# Fitting a minibinder to a nucleoside deaminase

A histidine sits beside a glutamate and two cysteines at this site on a Chloroflexota nucleoside deaminase, surrounded by loops bearing prolines and asparagines. Facing it is a helical minibinder of 84 residues.

Target: MSSPVMRCGYNYGRLTGMDQFMQRAYELAVQSRDENGAPYGAVIVRGEAIIGEGRNITHQNNDPTSHAEIEAIRDAKVQDSYADTVMYATGLPCIMCAGAIVRMNIPKVIVGAVPPNNISLAFMREHGIEVIELDSEACKQLVGLA

Starting binder: DELEEARRALARYFRKHPELGRKFRELLRSIIAHYAGDEELAREMAAAFIKLSGKLAEKAERGISPEEFDLRLRSIHYTLMQIS

Structure prediction before any mutation:
Amino acid sequence: MSSPVMRCGYNYGRLTGMDQFMQRAYELAVQSRDENGAPYGAVIVRGEAIIGEGRNITHQNNDPTSHAEIEAIRDAKVQDSYADTVMYATGLPCIMCAGAIVRMNIPKVIVGAVPPNNISLAFMREHGIEVIELDSEACKQLVGLA
Amino acid sequence: DELEEARRALARYFRKHPELGRKFRELLRSIIAHYAGDEELAREMAAAFIKLSGKLAEKAERGISPEEFDLRLRSIHYTLMQIS
Repeated sequence: MSSPVMRCGYNYGRLTGMDQFMQRAYELAVQSRDENGAPYGAVIVRGEAIIGEGRNITHQNNDPTSHAEIEAIRDAKVQDSYADTVMYATGLPCIMCAGAIVRMNIPKVIVGAVPPNNISLAFMREHGIEVIELDSEACKQLVGLA
Repeated sequence: DELEEARRALARYFRKHPELGRKFRELLRSIIAHYAGDEELAREMAAAFIKLSGKLAEKAERGISPEEFDLRLRSIHYTLMQIS
């Protein structure tokens, strides 16, 4: 006989106004900021599980391609399919990362904050990706948009 | 008018913190160079950098440390460079 376990998305999301998956991406972004890097984080979710996560490490690794979304895909590794996943990203994926999202066939991206240069929004939507813009005050503040 | 207001706020702040002024100018040049192939976009992103940084300078007059200003300035720069 075990007690009911409090699970799913009730933890930090209600404290910051974000669900648990965006909250985790936000924590990763803060980690990068604390390392003097770009404050961006991403997670890839299947069902109720994070299957991959990453923070921007372009500054830390001197690697212009190590964006949070790319790191999240690397962490998730090879999957039989990404077609049942959702990516949560604190900032809008750039055109490079949007290409990776399309290539992996990730069908849905939830974005915390959208910058003035946002051509990748249309690109992803034109390739059948559902993009949800949260317009999160926390994410906007973290990336300098608010 | 909004852009000019931002420039005045930055000028006031950088008189007190000239090293941050030098860093600001480096970051602004970086944005312009990044978008050099699209003059209209370069101007738009440069203006956005000045406006957002100007609002930051106004907040800094009310107590943001120079270290926090530097951190937030770099965040604005990353955002406008689309490093995400």

Every structure and change in binding here is a prediction, not a measurement. Each round makes substitutions in the baseline, the best binder so far.

## Helix 4 and the tail

Problem: Round 1 tries L71→T and Y78→T in helix 4, where the leucine rests on target R33 and the tyrosine on target A38. What do smaller side chains do?

Solution: The pair is predicted to be harmless, but no better, so the baseline stays. Neither threonine keeps a steady contact, suggesting that the old ones contribute little here.

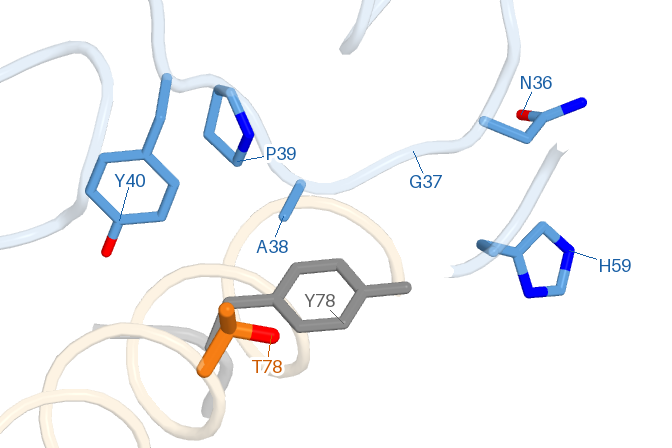
Y78→T near target N36, A38 and Y40, with the old side chain gray, the new orange and target residues blue. Throughout, dashed lines are the polar contacts of just the one model drawn; the text counts only contacts that most of the models share.

Problem: Round 2 combines L71→M, beside target R33, with S84→R at the binder's tip, where serine touches target Y40 and its backbone hydrogen-bonds to target H67. How does binding respond?

Solution: Computed binding goes up, and both substitutions enter the baseline. In a shifted pose, methionine still meets target R33, while arginine bonds to target N117's backbone and leans on target I119. Either could be responsible.

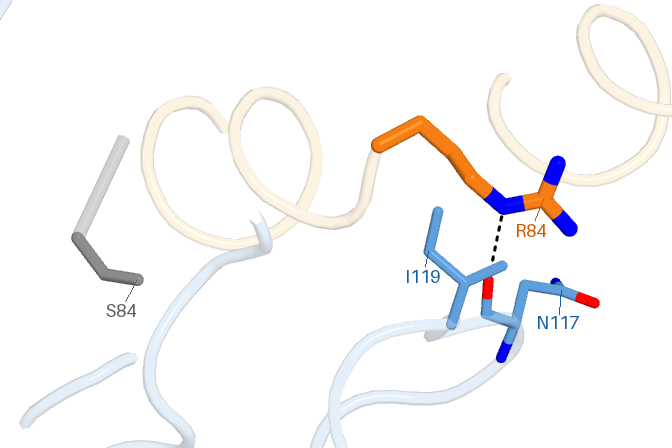
S84→R near target N117 and I119, with the old binder overlaid on the new pose.

Problem: Binder L41 touches target N117, while binder T79 hydrogen-bonds to target Y40 and V143 and rests on target L145. What follows from L41→A and T79→S in round 3?

Solution: The pair is predicted to be very harmful and is dropped. No reliable pose emerges, so contacts cannot explain why.

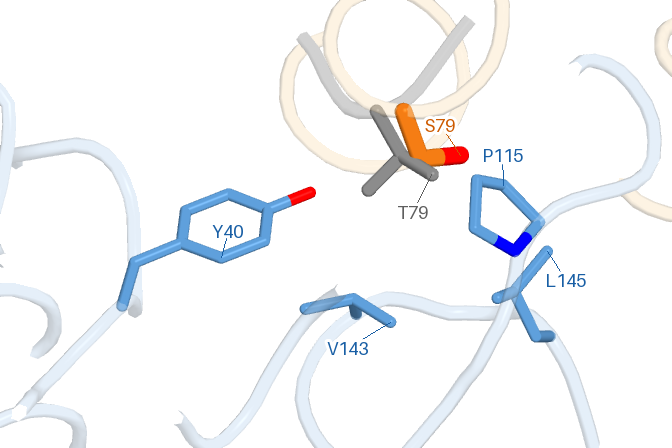
T79→S near target Y40, V143 and L145.

Problem: Round 4 makes Q82→V and R84→M, replacing tail residues that meet target C94 and target N117 and I119, respectively. How does a greasier tail fare?

Solution: It is predicted to bind far more weakly and is discarded. Methionine nestles against target Y40, L92 and P115, but valine makes little contact and binder R74 loses its bond to target N36. Lost polar interactions may outweigh the packing.

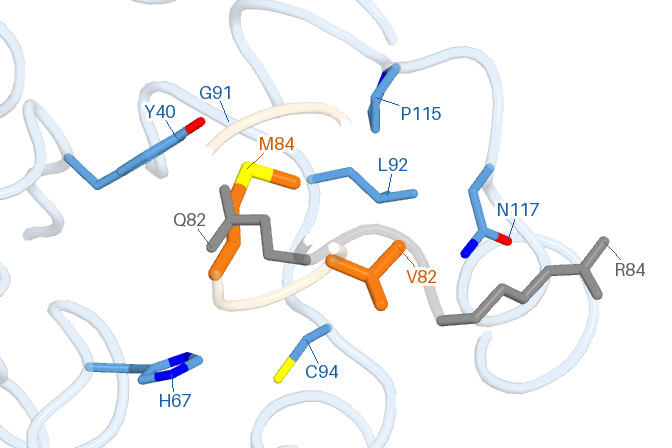
R84→M and Q82→V near target Y40, C94 and N117, with the old binder overlaid on the new pose.

Problem: Binder M71 lies against target R33, and binder R84 reaches target N117 and I119. What do M71→H and R84→Q bring in round 5?

Solution: Computed binding goes down sharply, so the baseline holds. Histidine finds no steady partner, glutamine keeps only target I119, and binder R74 releases target N36. These losses plausibly add up.

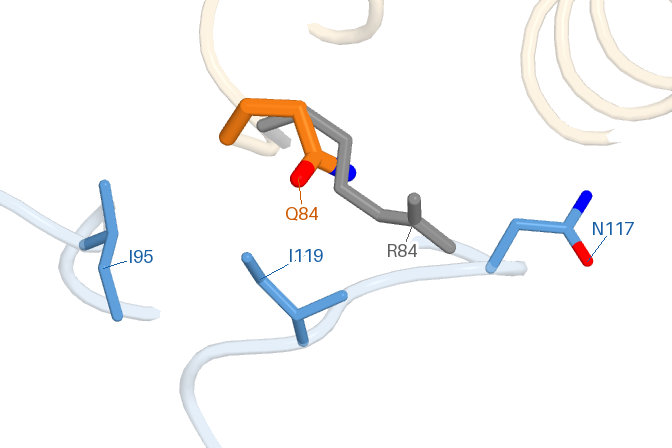
R84→Q near target I95, N117 and I119.

Problem: Round 6 pairs L27→A, at a helix 2 position without steady target contact, with R84→S, removing the arginine beside target N117 and I119. Which way does binding move?

Solution: This design is predicted to bind more tightly and becomes the baseline. The pose shifts, and serine hydrogen-bonds to target H67 and E69 and the backbones of target A68 and C94. A small hydroxyl seems to suit this polar pocket. Yet the starting binder also has serine here, so the alanine, though still out of contact, may matter.

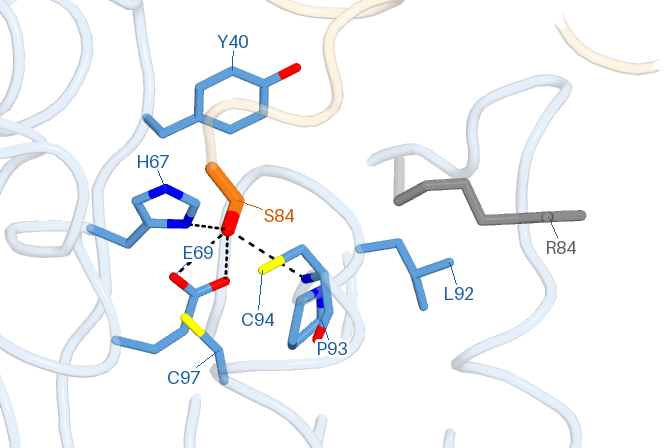
R84→S near target H67, E69 and C94, with the old binder overlaid on the new pose.

## Around the target's N36 and N117 loops

Problem: Binder Y78 bonds to target N36's backbone and covers target G37 and A38, while binder Q82 bonds to target N117. What happens with Y78→D and Q82→G in round 7?

Solution: Computed binding is about level, and neither is kept. Aspartate bonds to target H59, while glycine only grazes the surface. Gains and losses may cancel.

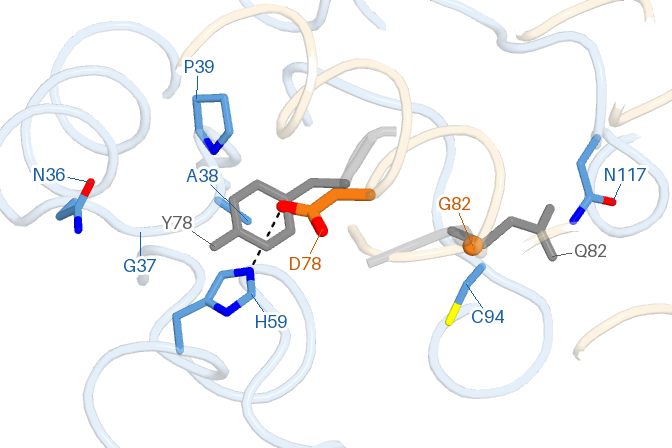
Y78→D and Q82→G near target N36, H59 and N117.

Problem: Round 8 tries A48→P in helix 3, where alanine brushes target P116, and Q82→K, replacing the glutamine bonded to target N117. What is the effect?

Solution: The pair is computed to be strongly unfavorable and is set aside. There is no dependable pose to inspect. Proline may disrupt the helix, but lysine could also contribute.

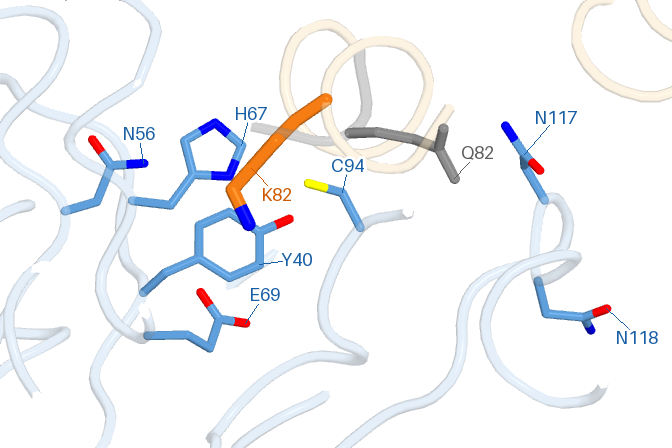
Q82→K near target H67, C94 and N117.

Problem: Binder R74, on helix 4, hydrogen-bonds to target N36. How does R74→Y alone do in round 9?

Solution: It is predicted to bind more weakly, so arginine stays. Tyrosine settles on target A38, the pose shifts, and binder Y78 trades target N36 for other partners. Arginine's long polar arm probably helps position the helix.

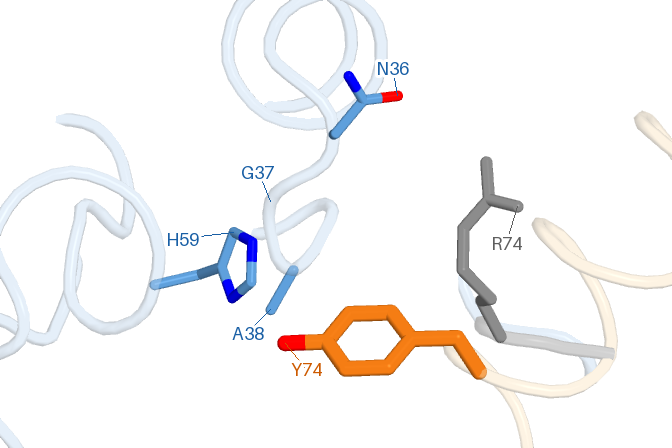
R74→Y near target N36, G37 and A38.

Problem: Round 10 shortens the residue touching target L145 with L52→V and enlarges the ring along target N36 to A38 with Y78→W. What results?

Solution: Computed binding goes down steeply, and both are rejected. The pose is too uncertain to reveal a cause.

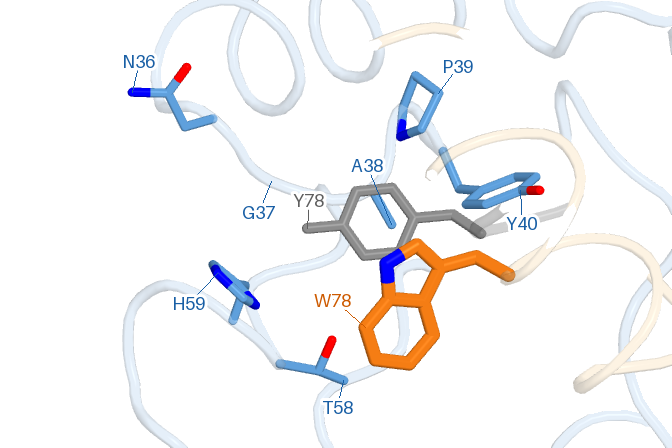
Y78→W near target N36, G37 and A38.

Problem: In the tail, binder I83 rests against target T58. What does the charge of I83→K do in round 11?

Solution: The substitution is predicted to be harmful, so isoleucine remains. Lysine only skims target A38, Y40 and H67, and binder Y78, Q82 and S84 each lose hydrogen bonding. It may unsettle its neighbors.

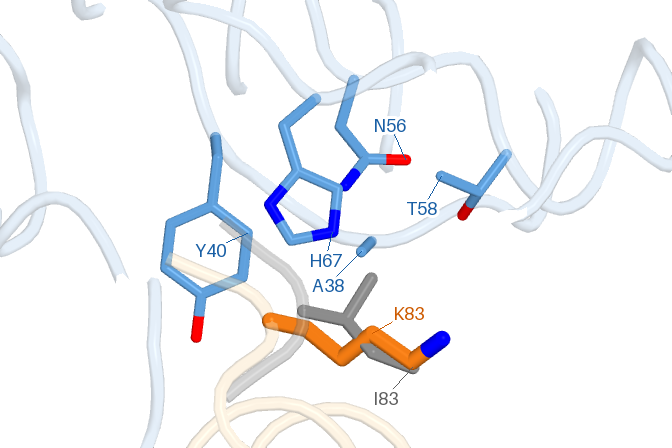
I83→K near target Y40, T58 and H67.

Problem: Binder Y35 and R72 lightly brush target N117 and A146, respectively. How does round 12 turn out with Y35→M and R72→K?

Solution: The pair is computed to be highly unfavorable and is not kept. Methionine has no steady contact, lysine grazes target Q141, and binder Y78 loses its bond to target N36. These modest changes hardly explain so large an effect.

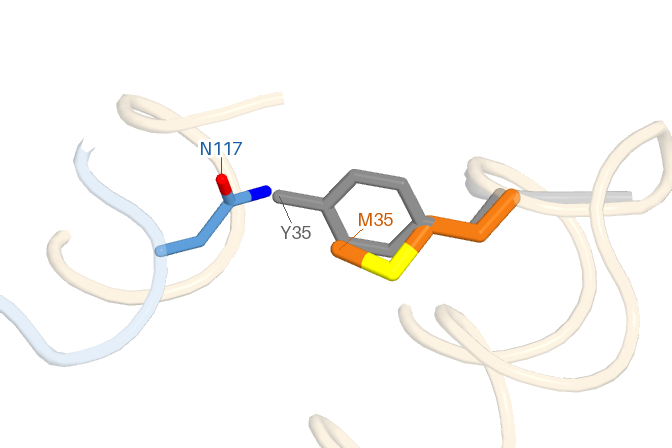
Y35→M near target N117.

## Along target Y40 and P116

Problem: Binder T79 hydrogen-bonds to target Y40 and the backbone of target V143, and binder Q82 to target N117. What comes of T79→F with Q82→G in round 13?

Solution: The design is predicted to bind much more weakly, leaving the baseline unchanged. Glycine makes little contact. Phenylalanine presses against target V114 to P116 and keeps a backbone bond to target Y40, but the bond to target V143 disappears. Its bulk and missing hydroxyl may both hurt.

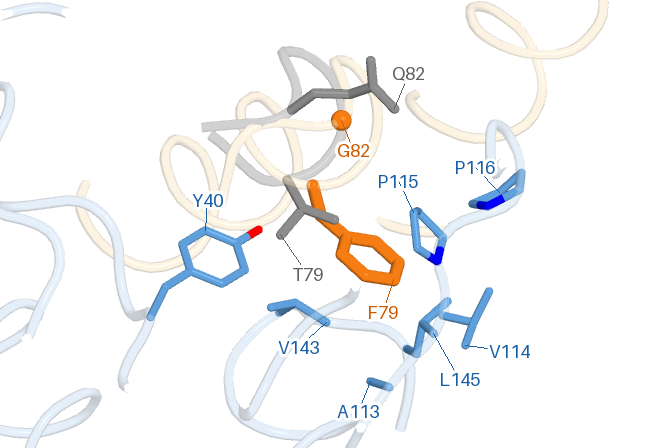
T79→F and Q82→G near target Y40, P115 and V143.

Problem: Round 14 makes Q82→G alone, removing the side chain bonded to target N117. Where does that leave binding?

Solution: The substitution is computed to be favorable and joins the baseline. Glycine scarcely meets the target, but binder S84 gains a backbone bond to target N56 and contact with target P93. A flexible tail probably seats its tip better. By comparison, Y78→D and T79→F now look costly in rounds 7 and 13.

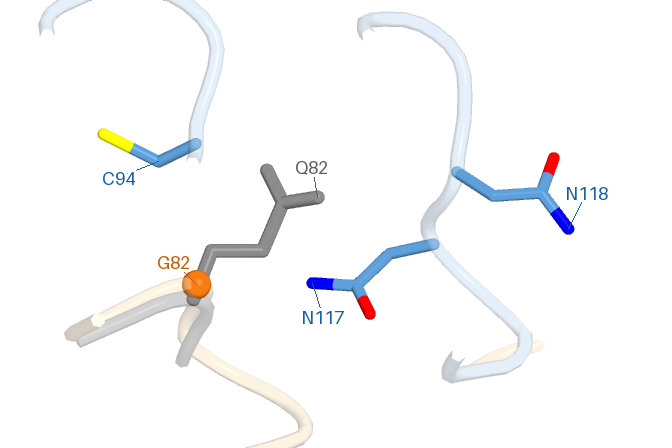
Q82→G near target C94, N117 and N118.

Problem: On helix 3, binder M45 lies against target P116 and N117, and binder K59 just reaches target A146. What about M45→F and K59→H in round 15?

Solution: Together they are predicted to be very harmful and are dropped. Phenylalanine keeps methionine's partners and histidine has no steady ones, so the contacts offer little explanation.

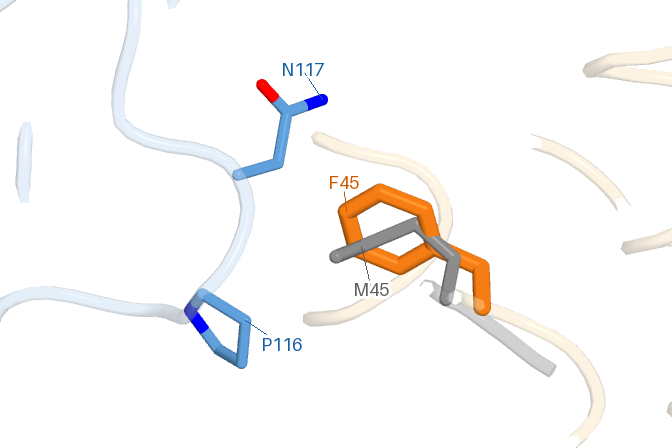
M45→F near target P116 and N117.

Problem: Round 16 tries L80→E, where leucine sits on target P116, and I83→A, where isoleucine now only brushes the area around target Y40 and T58. How does this pair do?

Solution: Computed binding goes far down, and the baseline stands. Glutamate leaves target P116, while alanine touches target Y40 and binder S84 loses that contact. Replacing nonpolar packing with a charge is a plausible cause, though neither substitution is tested alone.

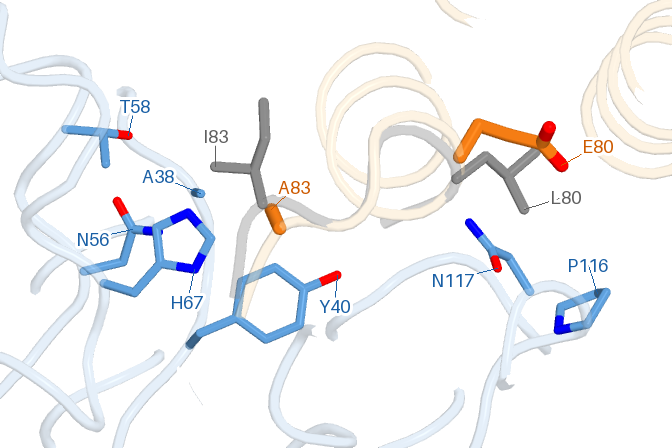
I83→A and L80→E near target Y40, P116 and N117.

## The whole interface

The best design comes from round 14. It carries L27→A, L71→M and Q82→G and is predicted to bind far more tightly than the start, in a confidently modelled pose.

Final binder: DELEEARRALARYFRKHPELGRKFREALRSIIAHYAGDEELAREMAAAFIKLSGKLAEKAERGISPEEFDMRLRSIHYTLMGIS

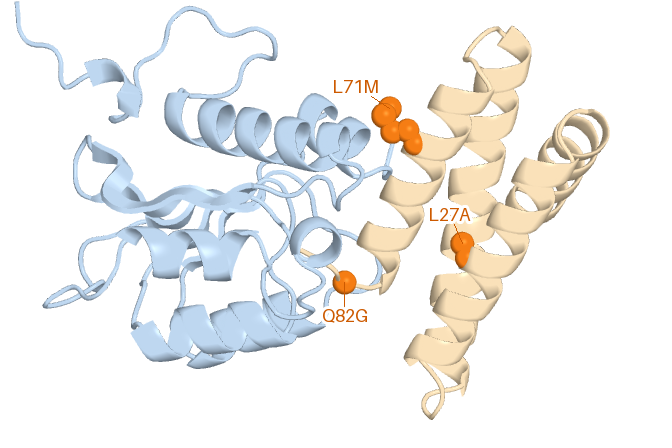
The final complex, with the target pale blue, the binder pale orange and side chains that differ from the start as orange spheres.

The predictions favor a binder anchored by helix 4 and its tail. They prefer flexible glycine at 82, isoleucine over lysine at 83, and a small serine at 84 to reach target H67 and E69. Binder R74 and Y78 supply hydrogen bonds to target N36, while compact, hydroxyl-bearing T79 bridges target Y40 and V143.

Around these, the favored design keeps nonpolar side chains: binder M45 and L80 on target P116, binder L52 on target L145, and binder M71 on target R33. The predictions argue against aromatic replacements at 74 and 79. They also caution against proline in helix 3, charge at 80 and replacing binder Y35 or M45, though that evidence comes only from paired substitutions.